# Editing a minibinder against a PaaI family thioesterase

Target sequence: MSLDLKQILPYVMHANKIGIEILGTEGTAVLSRLNYSDAISVGKGKGIIANGAVSTLLDTALGMAVFQKVGELRGMATLDLRVDFLRASTPFSPINARSECIRLTREVAFVQGEAWCEDPAQPVARASAAFSISDQNVGSMG

Starting binder, 65 residues: SSDIYVYVDEDGNQYVVSPKDDDPNTYILRFIDKDGKQFGWMYIKNFDPDKVIMPDSMKVYKLKQ

In silico complex, binder last:
């Protein structure tokens, strides 16, 4: 199995820049968190994380769920992403996410995830996506 | 192998691969920023250090256990 750091690093570094952490896995699911900062909030003083940042959290979480499911880091591209924004985040609170690949074929991974502050039964947002999976080996190191 | 592999990019961020204690086929890939803060991790399977694809600017170091 090859480990392709060229494929994963843009996701990870972009996510880290806005405060996203990948907290590990729970079975086949990936746990992640978007830390609060004023830079990603709407309206100074309200403490509510902007929907754009929530979308970035979920896109990152869903992509990591594909990597986790495949077990190798092949080229991927988002084919479709749908995010349902269900409620505002708790003021000044981080947002947690859980994502999971629910179906993997040779060419497509189907993933879903949810984001919440304190109570996972009260999600801030819900997302589903399909990713294309490259069958290409991006090259051996040796 | 029980060795730990550390990949360092040109900005000083580190990507650390170490074996998982209770599963010989599973490795842990950790993401560490240039200031030494771990900001993520994931499992990878059947890691082979001879088959890693990385940018030309990235350095790799092997830490013996």
């Amino acid at each position: 199995m090859s480990l392709d750091l060229k494929q994963i690093l843009p996701y990870v570094m972009h996510a880290n820049k806005i405060g996203i952490e990948i907290l590990g896995t729970e079975g086949t699911a990936v746990l992640s968190r978007l830390n609060y900062s004023d830079a990603i909030s709407v309206g100074k003083g309200k403490g509510i994380i902007a929907n754009g940042a929530v979308s970035t959290l979920l896109d990152t979480a869903l992509g990591m769920a594909v990597f986790q499911k495949v077990g190798e880091l092949r080229g991927m591209a988002t084919l479709d992403l749908r995010v349902d924004f269900l409620r505002a985040s708790t003021p000044f609170s981080p947002i947690n996410a859980r994502s999971e690949c629910i179906r993997l074929t040779r060419e497509v991974a189907f993933v879903q995830g949810e984001a919440w502050c304190e109570d996972p039964a009260q999600p801030v947002a819900r997302a589903s996506a399909a990713f294309s999976i490259s069958d290409q080996n991006v090259g051996s190191m040796g | 192998s029980s060795d730990i592999y550390v990949y360092v990019d040109e900005d000083g961020n580190q990507y650390v691969v170490s074996p998982k204690d209770d599963d010989p086929n599973t490795y842990i890939l950790r993401f560490i920023d240039k200031d030494g803060k771990q900001f993520g991790w994931m499992y990878i399977k059947n890691f082979d250090p001879d088959k890693v694809i990385m940018p030309d600017s990235m350095k790799v170091y092997k830490l013996k256990q």

The site on this thioesterase includes its N-terminal loop, helical residues from Leu5 to Asn16, a strand around Ile22, and a helix bearing Phe67. The starting binder meets it with four strands and a C-terminal loop region. All structures and binding effects described here come from prediction, not experiment.

Each design edits the template, meaning the best binder so far, and is compared with it. Edits always refer to the binder.

## Design 1

Q: What do p.Gly40Asn and p.Trp41Arg do in the fourth strand?

A: The pair is computed to be strongly unfavorable. In the template, Gly40 grazes target Ile22. Trp41 pairs its backbone with that residue, hydrogen bonds to the backbone of target Leu23, and lies against Leu23 and Gly24. The variant has no reliable pose. Replacing a broad ring with a flexible, charged chain may disrupt this strand pairing, but Asn40 could also contribute.

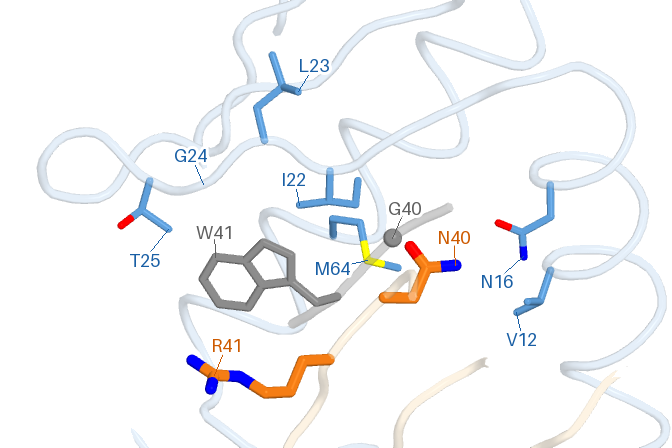
Edits p.Trp41Arg and p.Gly40Asn near target Ile22, Leu23 and Gly24, with old side chains gray, new ones orange and target residues blue. Each close-up shows one of several predicted models, with close polar atoms joined by dashes; the text goes by what most predictions agree on, which may be fewer bonds.

## Design 2

Q: How do p.Asp33Asn, in a loop, and p.Gly40Ile, in the fourth strand, fare?

A: Together they are computed to be unfavorable. Asp33 and Gly40 only brush target Asn16 and Ile22, respectively, and the variant cannot be placed with confidence. Both designs that give position 40 a side chain fare worse, so space may be tight, although neither isolates that edit.

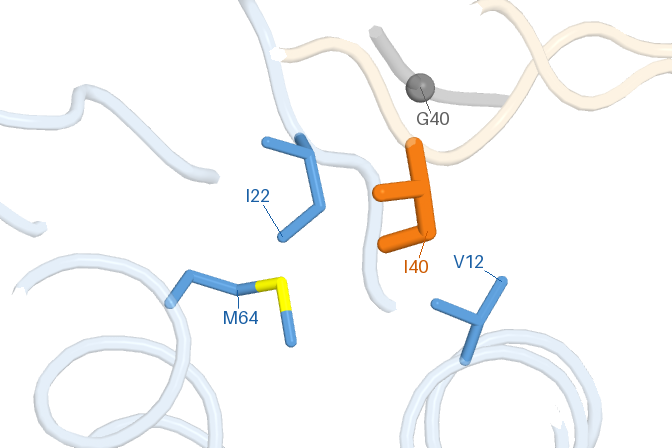
Edit p.Gly40Ile, laid onto the template's pose, near target Val12, Ile22 and Met64.

## Design 3

Q: What follows from p.Ile53Val and p.Met54Leu in the C-terminal loop?

A: The computed effect is unfavorable. Ile53 forms backbone hydrogen bonds with target Leu3 and Leu5 and touches Asp4, Lys6 and Val138, while Met54 meets target Leu5. No dependable pose emerges after the edits. Both keep nonpolar character, which suggests that length and shape matter in this loop.

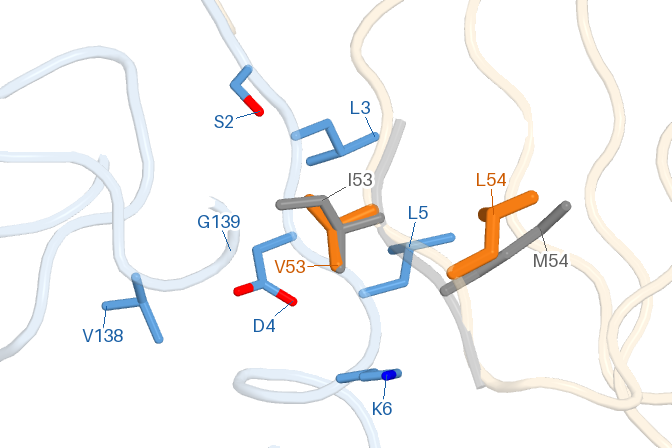
Edits p.Ile53Val and p.Met54Leu beside target Leu3, Asp4, Leu5 and Lys6.

## Design 4

Q: What happens with p.Val52Tyr in the same loop?

A: This edit is computed to be unfavorable. Val52 rests against target Leu5, whereas the tyrosine variant's placement is uncertain. A large ring may not fit where the binder's loop runs alongside the target's N-terminus.

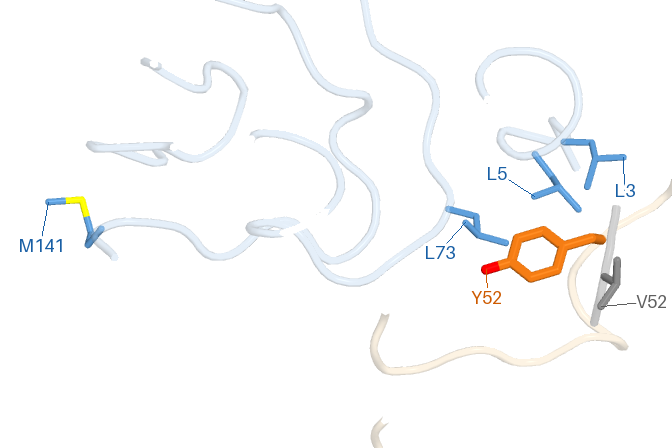
Edit p.Val52Tyr near target Leu3, Leu5, Leu73 and Met141.

## Design 5

Q: What is the effect of p.Tyr7Asp in the first strand with p.Ile44Leu in the fourth?

A: The combination is computed to be strongly unfavorable. Tyr7 covers target Leu5, and Ile44 makes glancing contact with target Met1 and Leu3. The variant yields no trustworthy pose. A carboxylate is a poor partner for leucine, making Asp7 a plausible cause, but the edits are not separated.

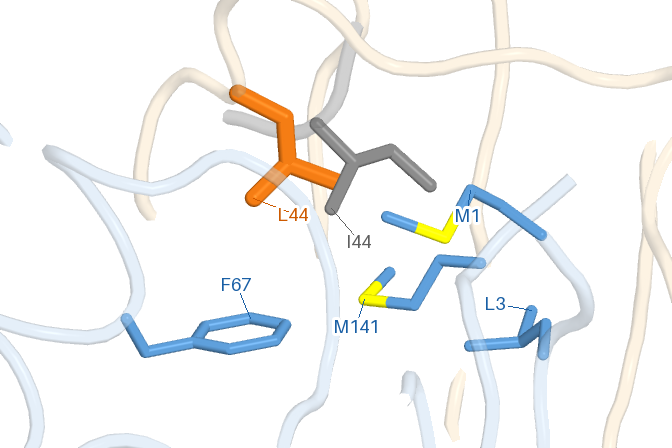
Edit p.Ile44Leu near target Met1, Leu3, Phe67 and Met141.

## Design 6

Q: How does p.Tyr15Leu fare in the second strand?

A: It is computed to be favorable and enters the template. Tyr15 touches target Leu9, while Leu15 reaches both Leu5 and Leu9. Elsewhere, binder Asp9 gains contact with target Leu9, and binder Phe39 with target Met13. A smaller, wholly nonpolar side chain probably lets the sheet settle against this leucine-bearing helix.

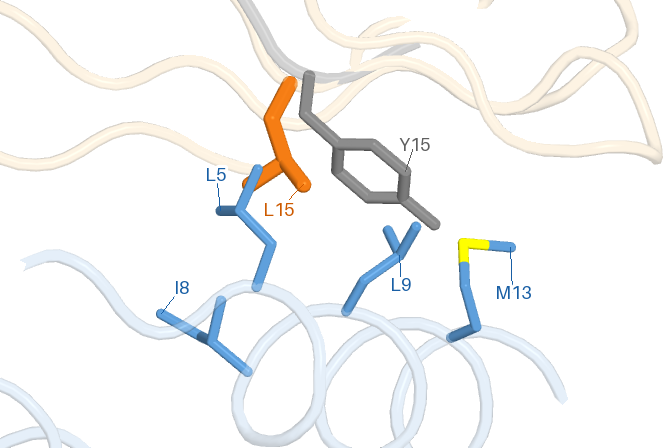
Edit p.Tyr15Leu facing target Leu5, Ile8, Leu9 and Met13.

## Design 7

Q: What does p.Phe31Met do in the third strand?

A: The edit is computed to be favorable, so it is carried forward. Phe31 contacts target Ile8, Val12 and Ile22, and Met31 retains Val12 and Ile22. The contacts alone do not explain the gain. Flexible methionine may fit between these branched side chains more easily than a rigid ring.

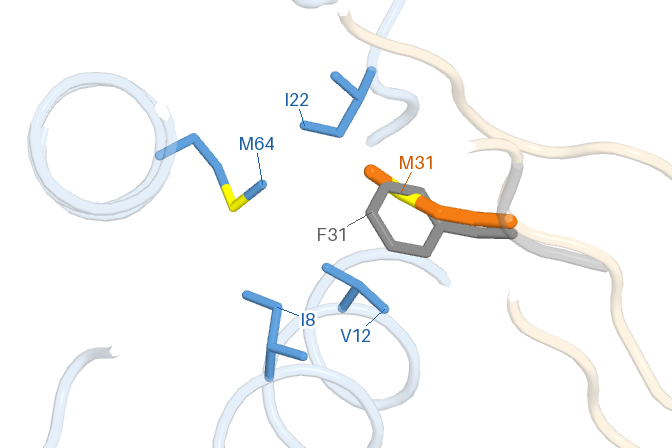
Edit p.Phe31Met among target Ile8, Val12, Ile22 and Met64.

## Design 8

Q: What comes of p.Met42Gln in the fourth strand?

A: Its computed effect is unfavorable. Met42 nestles among target Val30, Met64, Phe67 and Gln68. Gln42 keeps Met64 and Phe67 and hydrogen bonds to the Met64 backbone, but loses Val30 and Gln68. Binder Ile44 also picks up target Phe67. The new bond apparently does not repay the cost of putting an amide in a largely nonpolar pocket.

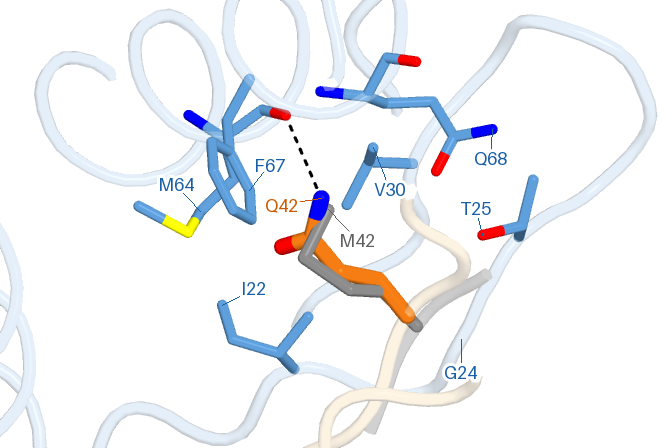
Edit p.Met42Gln among target Val30, Met64, Phe67 and Gln68.

## Design 9

Q: How do p.Phe39Trp and p.Lys45Glu, both in the fourth strand, affect the design?

A: The pair is computed to be favorable, and both edits join the template. Trp39 preserves the phenylalanine's contacts with target Val12, Met13 and Asn16, and its backbone pairing with Ile22. Lys45 only skims target Met1, whereas Glu45 forms a backbone hydrogen bond with target Gln68 and a salt bridge with Lys69.

The pose also shifts. Binder Met42 gains target Ile22, binder Ile44 and Asn46 leave target Met1, and binder Met54 leaves target Leu5. A broader ring and a complementary charge could both help, so neither edit can claim the gain alone.

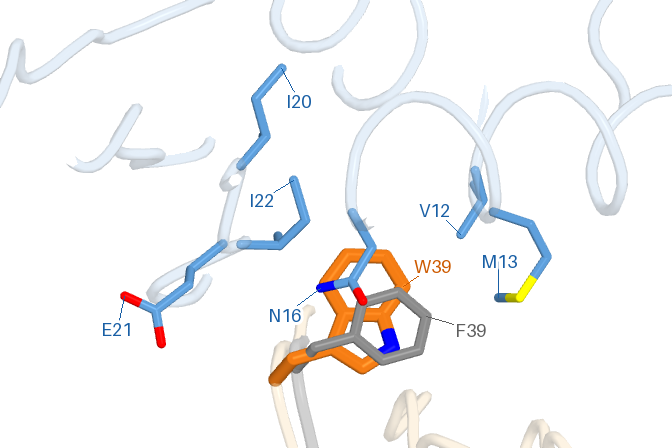
Edit p.Phe39Trp near target Val12, Met13, Asn16 and Ile22.

## Design 10

Q: What does p.Asp9Glu do in the first strand?

A: The longer acid is computed to be unfavorable. Aspartate and glutamate both touch target Leu9 and carry the same charge, so the contacts leave this result unexplained.

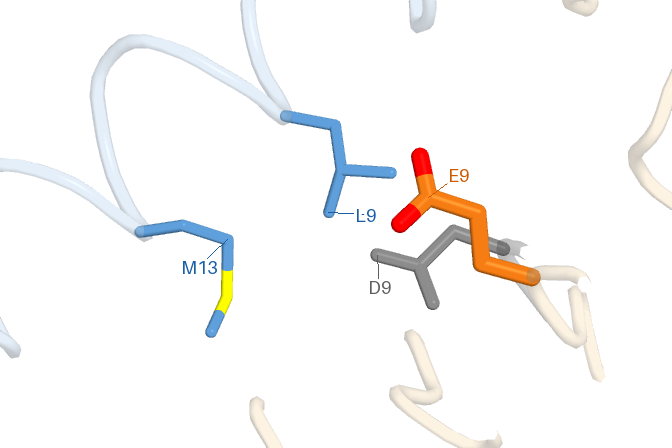
Edit p.Asp9Glu beside target Leu9 and Met13.

## Design 11

Q: What results from p.Lys51Gln and p.Val52Phe in the C-terminal loop?

A: These edits are computed to be unfavorable. Lys51 contacts target Ser2, while Gln51 merely grazes target Glu72, Arg74 and Gln136. Val52 meets target Leu3 and Leu5, and Phe52 keeps Leu5 but trades Leu3 for Phe67 and Glu72. Binder Asn46 gains a hydrogen bond to the target Lys69 backbone.

The loop seems to be drawn away from the target's N-terminus. As with tyrosine, a ring at position 52 may be too bulky, although Gln51 could share responsibility.

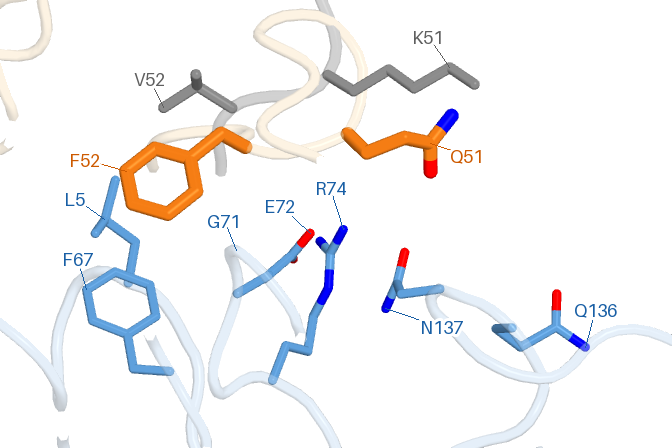
Edits p.Val52Phe and p.Lys51Gln near target Leu5, Phe67, Glu72 and Arg74.

## Design 12

Q: How does the design respond to p.Trp41Phe in the fourth strand?

A: The substitution is computed to be strongly unfavorable. Trp41 now pairs with the backbones of target Ile22 and Gly24, hydrogen bonds to the Leu23 backbone, and spans Leu23 through Thr25. With phenylalanine, the binding pose is unresolved. Aromatic character alone appears insufficient: neither phenylalanine nor the earlier arginine reproduces tryptophan's combination of a broad ring and a hydrogen bond donor.

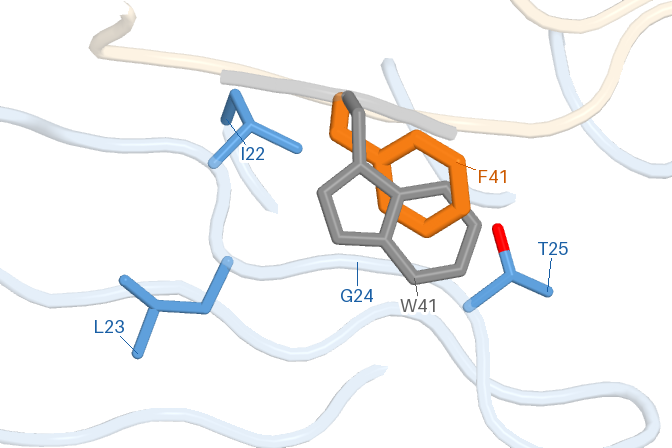
Edit p.Trp41Phe along target Ile22, Leu23, Gly24 and Thr25.

## Design 13

Q: What happens with p.Glu45Met in that strand?

A: The result is computed to be unfavorable. Met45 keeps the backbone bond to target Gln68 but loses both the side-chain contact and the salt bridge with Lys69. Since the backbone link survives, this single edit suggests that the negative charge itself is useful.

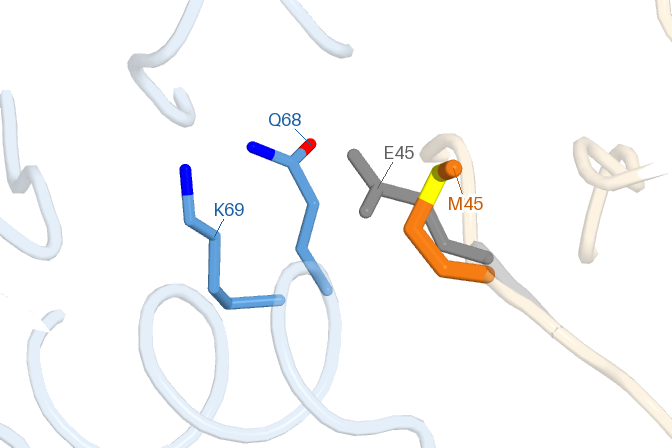
Edit p.Glu45Met beside target Gln68 and Lys69.

## Design 14

Q: What do p.Asp9Lys in the first strand and p.Tyr43Lys in the fourth do?

A: Their computed effect is strongly unfavorable. Asp9 touches target Leu9, but Lys9 finds no lasting partner. Lys43 retains the tyrosine's contact and backbone hydrogen bond with target Thr25, adding contact with Gln68 and a bond to the Gly27 backbone.

Binder Leu15 and Met54 gain target Leu5, and binder Ile44 gains target Leu3, while binder Met42 loses target Ile22. The added contacts evidently do not compensate, and it is unclear which lysine costs more.

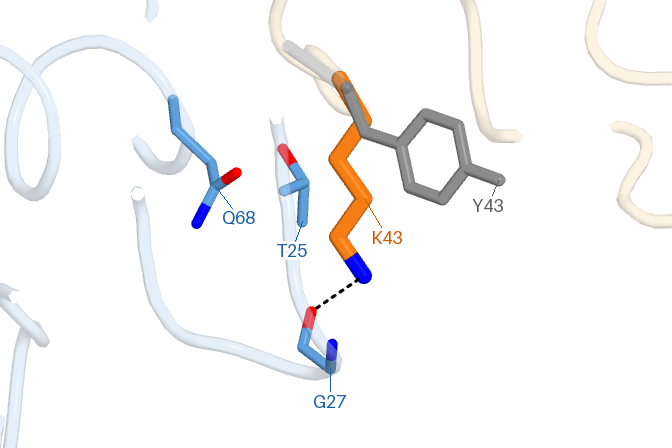
Edit p.Tyr43Lys near target Thr25, Gly27 and Gln68.

## Design 15

Q: What is the outcome of p.Leu29His in the third strand?

A: Histidine here is computed to be strongly unfavorable. Leu29 leans against target Phe67, whereas His29 holds no consistent target contact. Binder Trp41 also loses target Thr25. A polar ring probably cannot supply the nonpolar surface that suits Phe67.

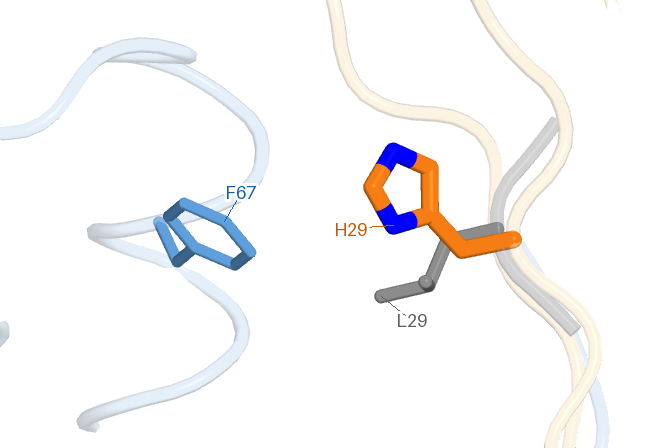
Edit p.Leu29His beside target Phe67.

## Design 16

Q: How does p.Trp39Gln fare in the fourth strand?

A: This change is computed to be strongly unfavorable. Gln39 still meets target Met13 and Asn16, and hydrogen bonds to Asn16, but loses the tryptophan's Val12 contact and backbone pairing with Ile22. Binder Asn13 gains target Leu9, while binder Met58 loses it and binder Met42 loses target Ile22. A large ring likely both covers the helix and holds the strands together.

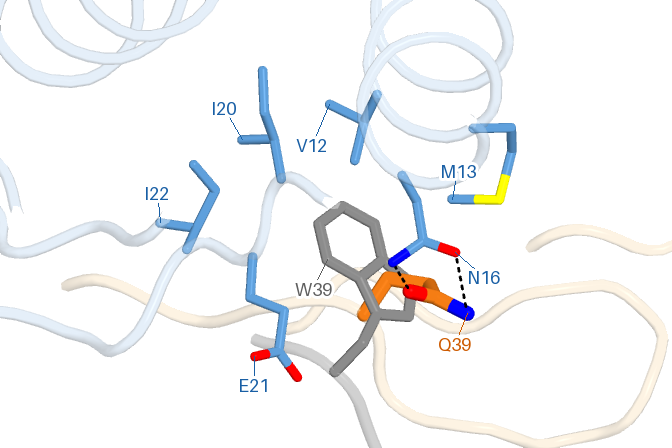
Edit p.Trp39Gln near target Val12, Met13, Asn16 and Ile22.

## Design 17

Q: What follows from p.Tyr7His in the first strand and p.Leu29Ala in the third?

A: The two together are computed to be unfavorable. His7 exchanges the tyrosine's contact with target Leu5 for Lys6 and Leu9, and Ala29 scarcely reaches target Phe67, which leucine contacts. Binder Leu15, Trp39 and Phe47 gain target Ile8, Glu21 and Leu5, respectively. However, Trp39 loses its backbone pairing with target Ile22, and binder Met58 loses target Leu9. Shrinking two nonpolar supports may let the sheet slip, though their separate effects are unknown.

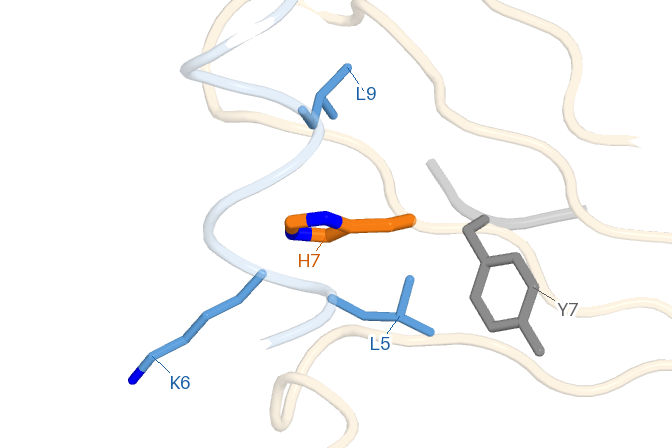
Edit p.Tyr7His near target Leu5, Lys6 and Leu9.

## The resulting binder

Design 9 is the best overall, carrying p.Tyr15Leu, p.Phe31Met, p.Phe39Trp and p.Lys45Glu. It is computed to be much more favorable than the starting binder, and its interface is predicted with confidence.

Final sequence: SSDIYVYVDEDGNQLVVSPKDDDPNTYILRMIDKDGKQWGWMYIENFDPDKVIMPDSMKVYKLKQ

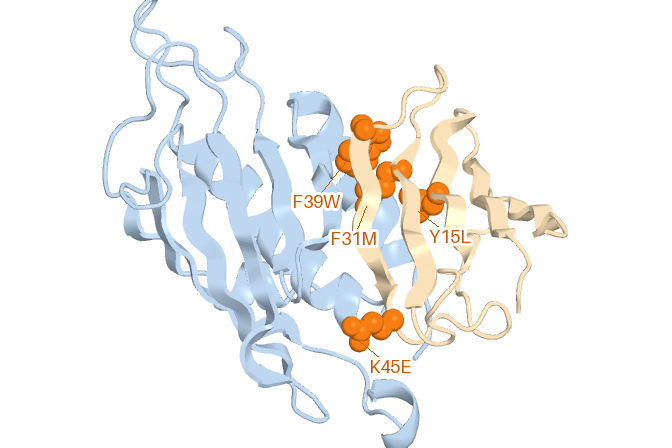
The final complex, with the target pale blue, the binder pale orange and side chains that differ from the start as orange spheres.

## What this target wants

The predictions favor a binder strand paired with target Ile22 and Gly24. Along it, they favor a large aromatic at binder position 39 over target Val12, Met13 and Asn16, tryptophan at 41 across target Leu23 to Thr25, and nonpolar methionine at 42 by target Met64 and Phe67. Glutamate at 45 complements target Lys69.

Around this strand, they favor nonpolar side chains of moderate size: binder Leu15 against target Leu9, Leu29 against Phe67, and Met31 against Ile22. Binder Val52 and Ile53 hold the target's N-terminus through close fit and backbone pairing. Binder Tyr7, Gly40 and Tyr43 seem worth keeping, though they are only altered in paired edits.

The predictions disfavor polar replacements at binder positions 29, 39 and 42, loss of tryptophan at 41 or of the charge at 45, rings at 52, and longer side chains at 9. An extra hydrogen bond is not predicted to make up for lost nonpolar contact or strand pairing.